Binder variants against a Sel1 repeat family protein

The target is a Sel1 repeat family protein from Gammaproteobacteria.

Target sequence: MSAADEMTLRSGVNAFESKQFATAMQLLSPLAEQGNAEAQYRVAIMHQNGLIGSADLQRAATMMQRAADQNHPLAQHGIGFMYMEGEGVRQDITQAIEWFEKAATQGLTGSLTTLGMIYQEGKGVPIDEAKAKAYYQQAGFEM

Starting binder sequence: MIKVKDLSPEDREVFEKIFKKLAPIAKFMASNPFERLEKAEELLKEVEEAIKEAKKPELLEQLKEKLKELIKEIKQ

Modelled complex:
Amino acid sequence: MSAADEMTLRSGVNAFESKQFATAMQLLSPLAEQGNAEAQYRVAIMHQNGLIGSADLQRAATMMQRAADQNHPLAQHGIGFMYMEGEGVRQDITQAIEWFEKAATQGLTGSLTTLGMIYQEGKGVPIDEAKAKAYYQQAGFEM
Amino acid sequence: MIKVKDLSPEDREVFEKIFKKLAPIAKFMASNPFERLEKAEELLKEVEEAIKEAKKPELLEQLKEKLKELIKEIKQ
């Protein structure tokens, strides 16, 4: 990635974090199309939540998946969430769990906690208190 | 090592109430990070106030540190 692309990415992320979403999209969209995982993740968030207009869940899922395939941990959690809820993809709890586990191997406490909730509540799977407890313990909670 | 069963009824009720709020924040981590950050920061304040009143705050201190990790993950 060129120095100019690195500066554009930083500016786009700063715009996103300052809630300047039109600017963020202008700066990040070309980088996302070129395959930059961080840009893809943030473009996906803007489409998912309608931050530049109406939500576009199919485009959000496409961009989230691309970033997740590049091992972006928040995007792995994000596509897991989209499979769990059927946002922009057909609902599939098996795929959701697989993606949450990939994010969890990269140390995301949020993905471990979500896995604990899935088994505690039996969301698309039978309730399994032992698995729920194990995931919560991996997240660092003494239960 | 302090476990939930070692807490007074009052401390356990507060801990369980706060812990129950954690799952929604983690679940929506990648949907609207600004709203989740606001909710996570509000929960952090709730934990900090609960620590001041707890007879055995050790589990609440652990929950505070894990909530800080979650907030850091949301900000990524």

All structures and binding effects described here are predicted by computation, not measured.

Variant 1. With p.Ala30Arg + p.Ser31Thr, the modelled interface deteriorates. In the starting design, the binder's loop residue Ala30 lies lightly against a target patch that includes Tyr41, Ile45, Leu74 and His77, while Ser31 makes a backbone hydrogen bond to target Asn49. The variant has no reliable bound arrangement. Arginine may be too long for so enclosed a site, but the two edits cannot be judged separately.

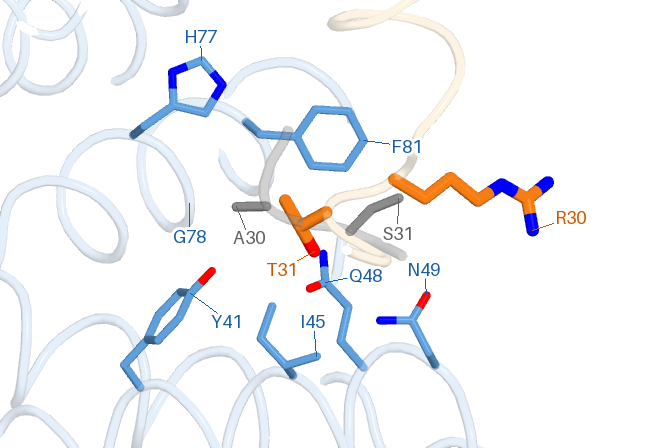
The p.Ala30Arg + p.Ser31Thr variant laid onto the parent's pose near target Tyr41, Ile45, Asn49 and His77, with old side chains gray, new ones orange and target residues blue. Here and below, any dashes link polar atoms that lie close in one sampled model; the text goes by what most predictions agree on, which may be fewer bonds.

Variant 2. The pair p.Phe34Gln + p.Gln76Thr is predicted to impair binding severely. The binder's Phe34, in helix 2, rests against target Phe16, Lys19 and Phe21, and its terminal Gln76 makes a backbone hydrogen bond to target Arg42. The variant cannot be placed with confidence. Losing a ring from an aromatic cluster is a plausible cause, though the terminal edit may contribute.

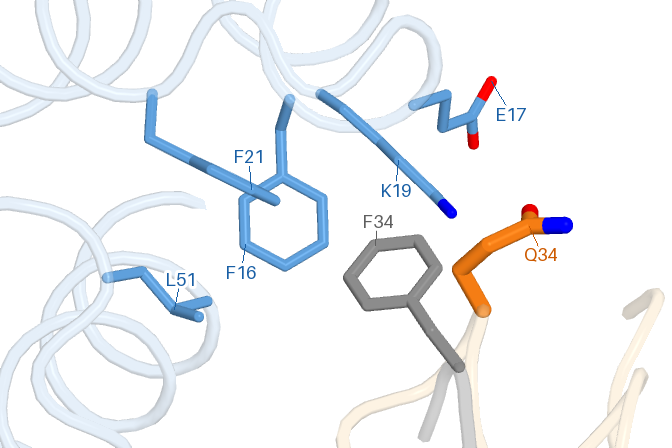
The p.Phe34Gln edit beside target Phe16, Lys19 and Phe21.

Variant 3. The p.Glu73Phe variant scores below the parent sequence. From helix 3, the binder's Glu73 lies against target Leu108 and Thr109 and hydrogen-bonds to the Thr109 side chain and the backbone of Thr109 and Gly110. These residues begin a target helix, where free backbone amides typically welcome a carboxylate. Phenylalanine cannot make such bonds, which may be why its binding mode is uncertain.

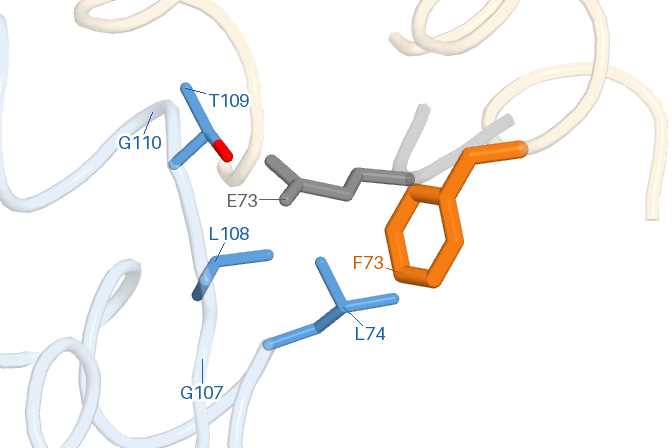
The p.Glu73Phe edit beside target Leu108, Thr109 and Gly110.

Variant 4. Introducing p.Phe34His leaves the binder behind in the prediction. No dependable complex emerges, and here the effect belongs to position 34 alone. Histidine keeps a flat ring but is smaller and more polar, suggesting that target Phe16 and Phe21 need a hydrophobic partner as well as a flat one.

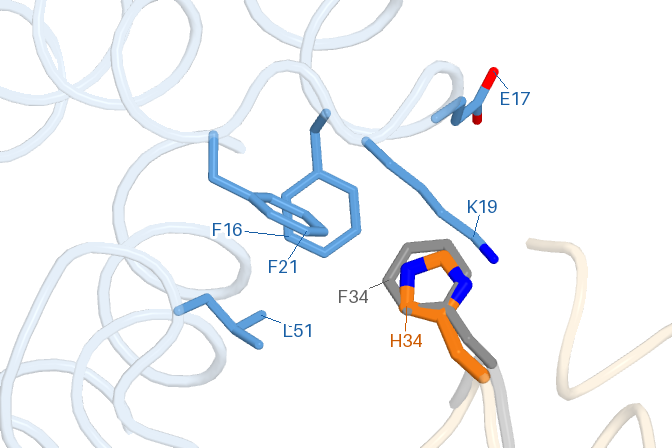
The p.Phe34His edit beside target Phe16, Lys19 and Phe21.

Variant 5. The edit p.Met29His is predicted to impair binding. The binder's Met29, at the end of helix 1, fits against target Leu74, His77 and Gly110, whereas the histidine variant finds no convincing position. A flexible, nonpolar chain probably follows this surface better than a rigid, polar ring.

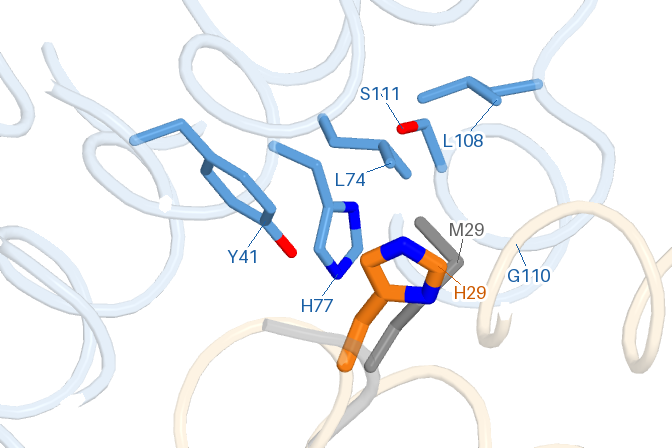
The p.Met29His edit among target Leu74, His77, Leu108 and Gly110.

Variant 6. With p.Phe15Trp, the modelled interface improves greatly. Phe15, in the binder's helix 1, has no consistent target contact, but the larger indole reaches Met143, the target's last residue. Elsewhere, binder Val4 gains a backbone-to-backbone hydrogen bond with target Glu142, binder Leu59 meets the same residue, and binder Ala30 settles against target Tyr41. Tryptophan appears to help secure the target's tail. This variant becomes the parent sequence.

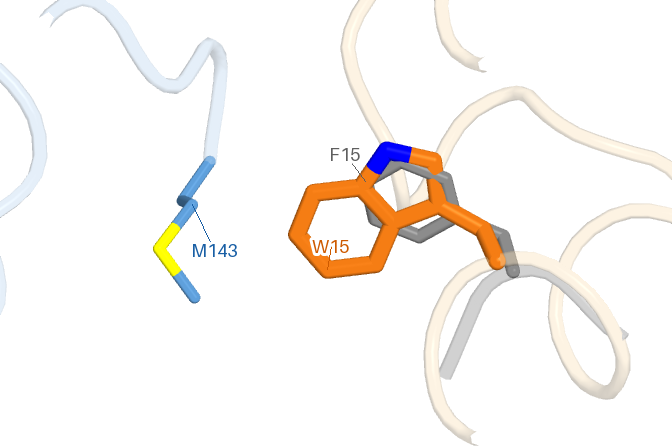
The p.Phe15Trp edit beside target Met143.

Variant 7. The p.Leu22Phe variant scores far below the parent sequence. Leu22, in the binder's helix 1, contacts target Phe141. Phenylalanine keeps that contact and adds target Thr113, while binder Glu69 gains a hydrogen bond to target Thr109. These apparent gains do not explain the outcome.

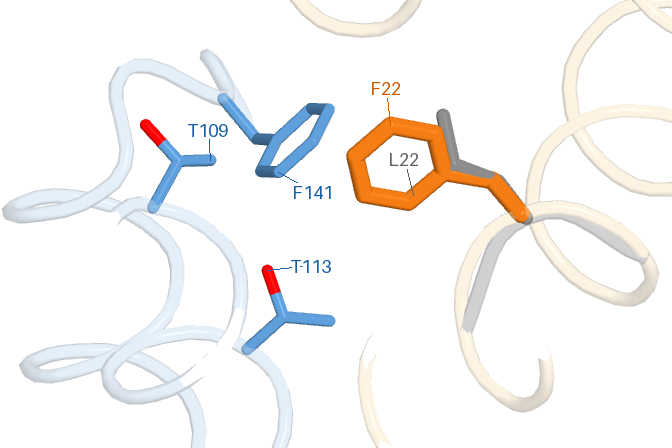
The p.Leu22Phe edit beside target Thr109, Thr113 and Phe141.

Variant 8. Under p.Met29Glu, the modelled interface deteriorates. Binder Met29 lies among target Leu74, His77, Leu108 and Gly110, but glutamate leaves this site and only grazes target Phe81. Binder Phe28 now meets target His77 and Gly78, and binder Lys27 loses its backbone hydrogen bond to target His77 and its salt bridge to target Glu85. The cost of burying a charge probably drives the rearrangement.

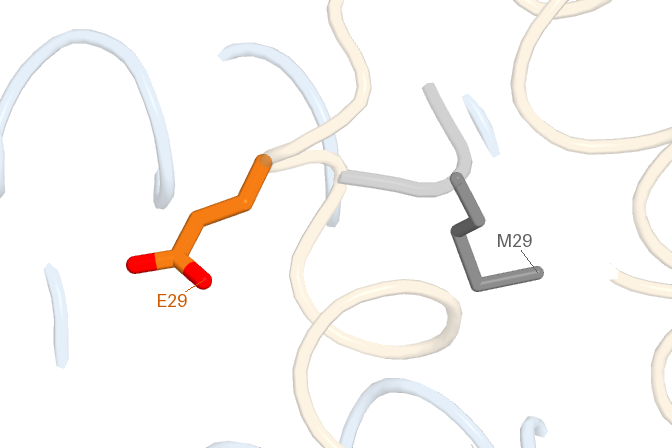
The p.Met29Glu edit, with the old binder laid onto the new pose and no target residue close enough to draw.

Variant 9. Together, p.Leu22Arg + p.Ala23Glu come out far behind in the prediction. In the parent sequence, these helix 1 positions face target Phe141 and Met117, respectively. The variant yields no trustworthy placement. Both edits bring charge to hydrophobic partners, a likely penalty that cannot be assigned to either alone.

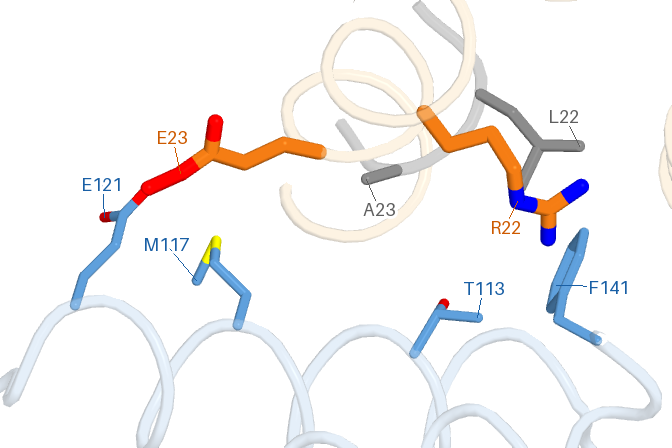
The p.Leu22Arg + p.Ala23Glu edits near target Thr113, Met117, Glu121 and Phe141.

Variant 10. The combination p.Ser31Tyr + p.Gln62Val scores about level with the parent sequence. Binder Tyr31 keeps serine's backbone hydrogen bond to target Asn49 and its contact with target Phe81, and adds target Gln48. In helix 3, Gln62 only brushes target Gly140 and Glu142, and valine brushes Gly140 alone. Both positions seem to have some latitude, although opposing effects could cancel. Neither edit is retained.

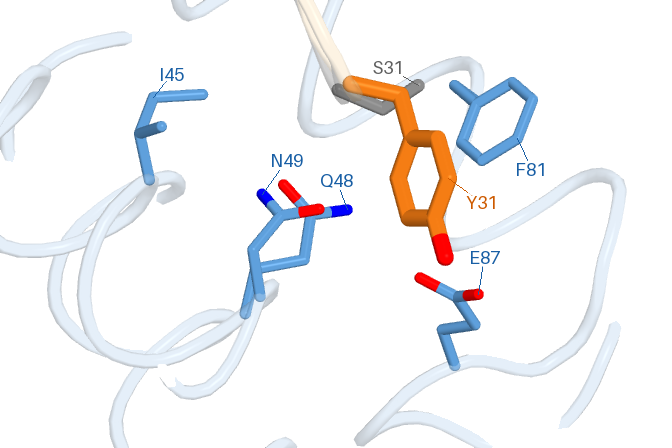
The p.Ser31Tyr edit beside target Gln48, Asn49 and Phe81.

Variant 11. The edit p.Glu73Met is predicted to impair binding sharply. Where glutamate hydrogen-bonds to target Thr109 and Gly110, methionine offers similar reach without the carboxylate, and the complex becomes uncertain. As with phenylalanine, the inference is that nonpolar contact cannot replace these bonds.

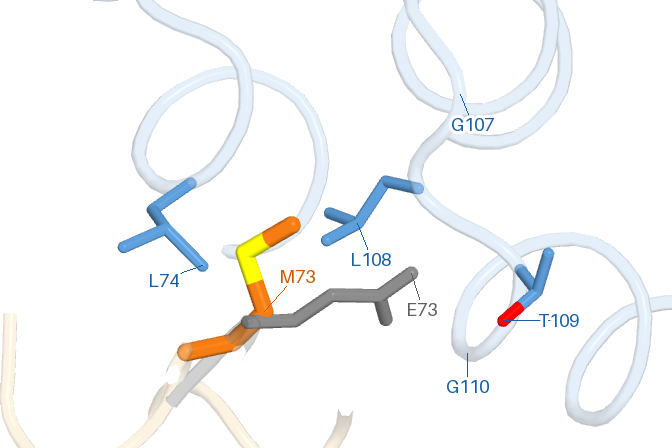
The p.Glu73Met edit beside target Leu108, Thr109 and Gly110.

Variant 12. With p.Ala23Trp, the modelled interface is essentially unchanged in quality. Tryptophan contacts target Met117, as alanine does. Binder Glu69 gains a hydrogen bond to target Thr109, but binder Lys27, Leu63 and Gln76 lose touch with target Met117, Phe141 and Leu74, respectively. The site apparently accommodates bulk without rewarding it, and Ala23 stays.

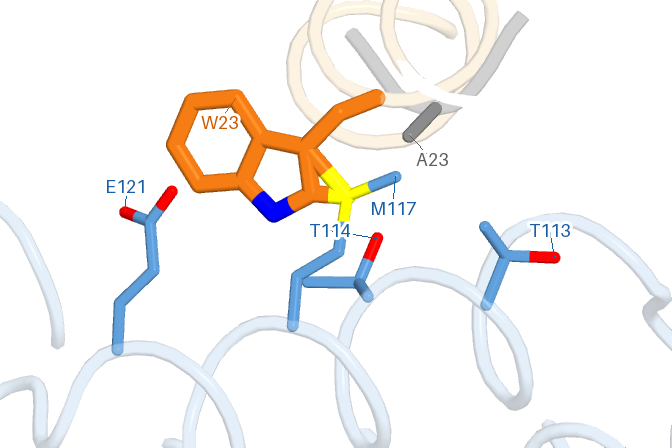
The p.Ala23Trp edit near target Thr113, Met117 and Glu121.

Variant 13. The p.Phe34Val + p.Leu70Gln variant falls far behind in the prediction. Its position on the target is unresolved. Valine is hydrophobic but probably too short to replace the ring against target Phe16 and Phe21. Binder Leu70 only skims target Gly110, yet a polar replacement could disturb how helix 3 sits within the binder, so either edit may be responsible.

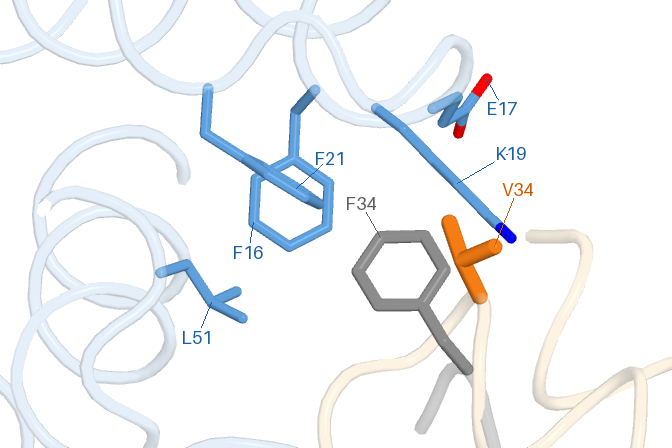
The p.Phe34Val edit beside target Phe16, Lys19 and Phe21.

Variant 14. With p.Met29Asn, the modelled interface deteriorates markedly. Like glutamate, asparagine abandons the site around target Leu74 and Leu108 for a faint contact with target Phe81. Binder Lys27 again loses its bonds to target His77 and Glu85, and binder Ala30 leaves target Tyr41. Since asparagine is neutral, the common problem at position 29 seems to be polarity, not just charge.

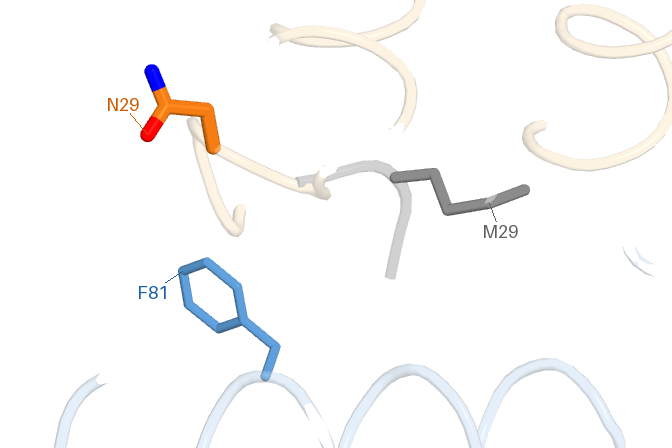
The p.Met29Asn edit near target Phe81, with the old binder laid onto the new pose.

Variant 15. The p.Gln62Phe variant scores well below the parent sequence. Phenylalanine turns a marginal contact into closer packing against target Gly140 and Phe141. However, binder Val4 and Leu59 lose the interactions with target Glu142 that arrived with Trp15. The ring may displace the target's tail, costing more than it gains.

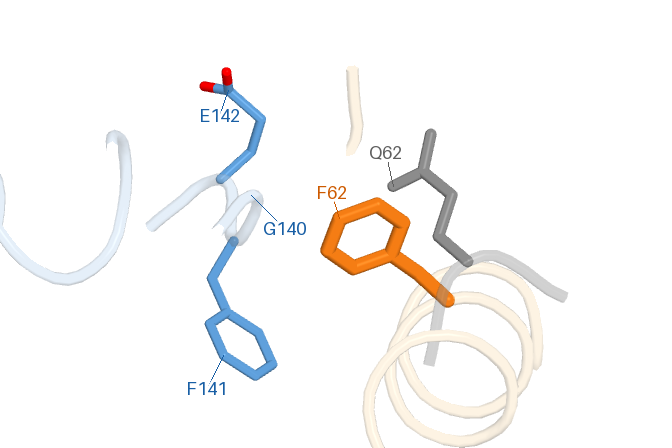
The p.Gln62Phe edit beside target Gly140, Phe141 and Glu142.

Variant 16. Combining p.Phe19Trp + p.Ala23Thr is predicted to impair binding substantially. In helix 1, Trp19 keeps phenylalanine's contacts with target Tyr136 and Phe141 and adds target Met143. Thr23 gives up target Met117 and only grazes target Thr113. Binder Val4 and Leu59 again release target Glu142, and binder Ala30 leaves target Tyr41. Crowding at the tail is one possible cause, but the threonine may also matter.

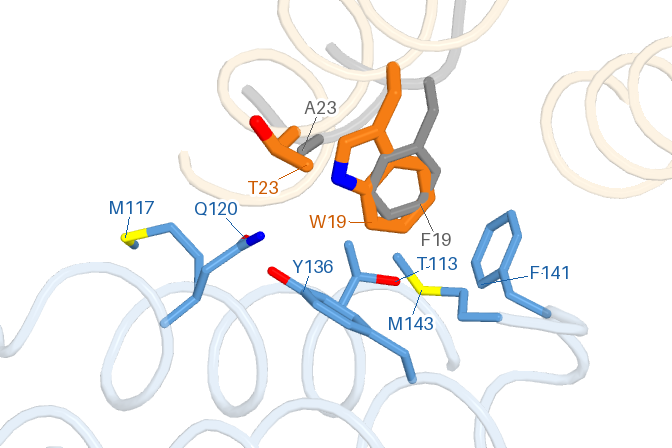
The p.Phe19Trp + p.Ala23Thr edits near target Thr113, Met117, Tyr136, Phe141 and Met143.

Variant 17. The p.Leu22Tyr variant comes out ahead in the prediction. Tyrosine keeps leucine's contact with target Phe141 and adds target Thr113. Phenylalanine reaches the same partners with the opposite outcome, so the ring alone is not the explanation. The hydroxyl may suit a partly exposed edge, although no hydrogen bond from it is evident. Tyr22 joins Trp15 in the parent sequence.

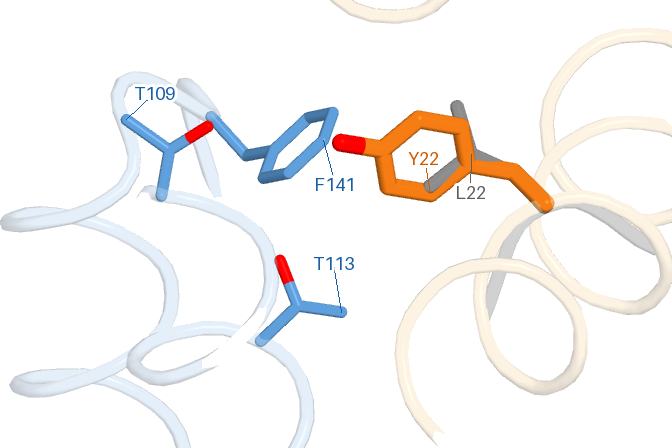
The p.Leu22Tyr edit beside target Thr109, Thr113 and Phe141.

Variant 18. With p.Met1Asn + p.Glu73Met, the design scores far below the parent sequence. At the binder's N terminus, asparagine loses methionine's contact with target Glu142. Met73 still touches target Leu108 but lacks glutamate's hydrogen bond to the backbone of target Thr109, and binder Lys27 loses its salt bridge to target Glu85. Given its effect in variant 11, p.Glu73Met could account for the drop, leaving the role of p.Met1Asn unknown.

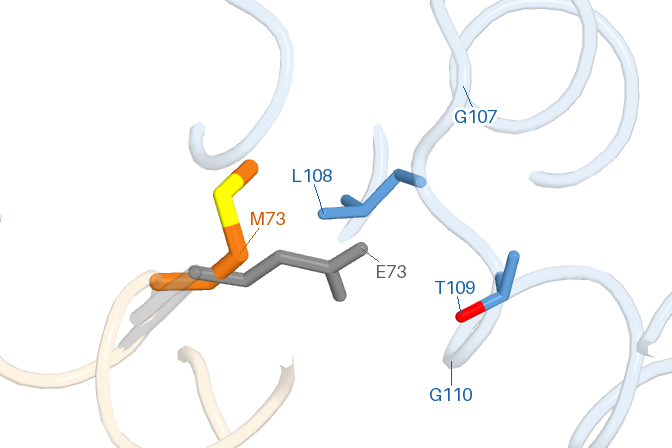
The p.Glu73Met edit beside target Leu108, Thr109 and Gly110.

Variant 19. The pair p.Arg36Gln + p.Lys66Gln is predicted to improve binding. Position 36, in the binder's helix 2, has no persistent target contact before or after. In helix 3, Gln66 keeps lysine's contacts with target Gly140 and Phe141 but loses its hydrogen bond to the backbone of target Ala139. Both edits remove positive charge, yet the contacts do not explain the gain or show which edit supplies it. Both are kept.

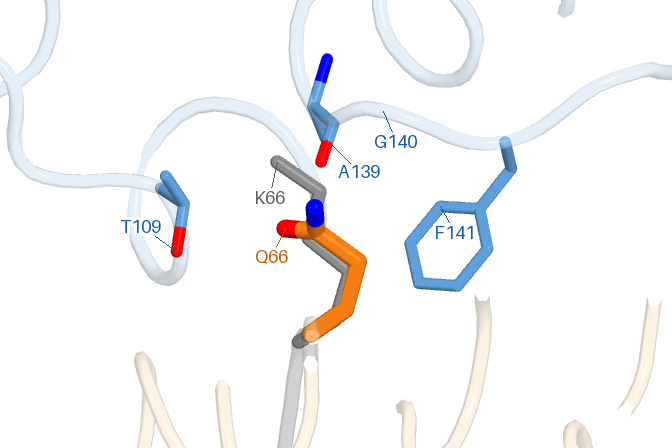
The p.Lys66Gln edit beside target Ala139, Gly140 and Phe141.

The best design overall is variant 19, which carries p.Phe15Trp + p.Leu22Tyr + p.Arg36Gln + p.Lys66Gln. It has a confidently modelled interface and comes out far ahead of the starting design in the prediction.

Final binder sequence: MIKVKDLSPEDREVWEKIFKKYAPIAKFMASNPFEQLEKAEELLKEVEEAIKEAKKPELLEQLKEQLKELIKEIKQ

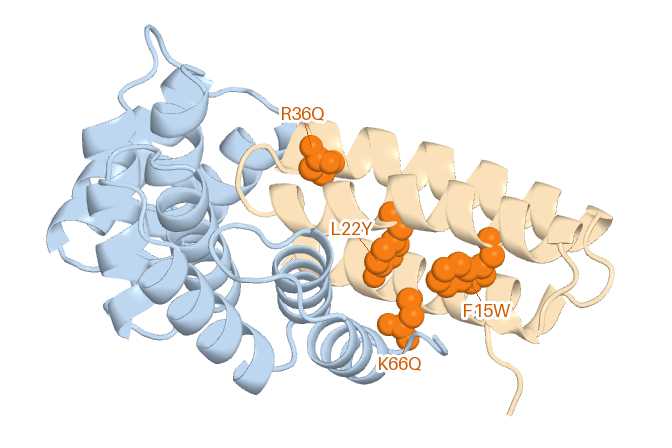
The whole final complex, with the target pale blue, the binder pale orange and side chains that differ from the start shown as orange spheres.

For this target, the predictions favor a binder with flexible, nonpolar methionine at position 29 against target His77, Leu108 and Gly110, and a hydrophobic aromatic ring at 34 against target Phe16 and Phe21. Position 73 calls for glutamate, whose carboxylate can hydrogen-bond at target Thr109 and Gly110. Binder Lys27, never edited, supplies a salt bridge to target Glu85 that is lost in several lower-scoring variants.

Around the target's tail, the predictions favor binder Trp15 against target Phe141 and Met143, with binder Phe19 and Tyr22 also meeting Phe141 and the backbone of binder Val4 bonding to target Glu142. Glutamines at binder positions 36 and 66 are favored as a pair, while positions 23 and 31 appear to tolerate large rings without benefit.

The binder edits to avoid, by the same predictions, are polar residues at 29 or 34, nonpolar replacements at 73, and phenylalanine at 22 or 62. Arginine at 30, valine at 34, tryptophan at 19 and charges at 22 and 23 are suspect, though seen only in paired edits. An added contact is no guarantee of better predicted binding, especially when it loosens the hold on the target's tail.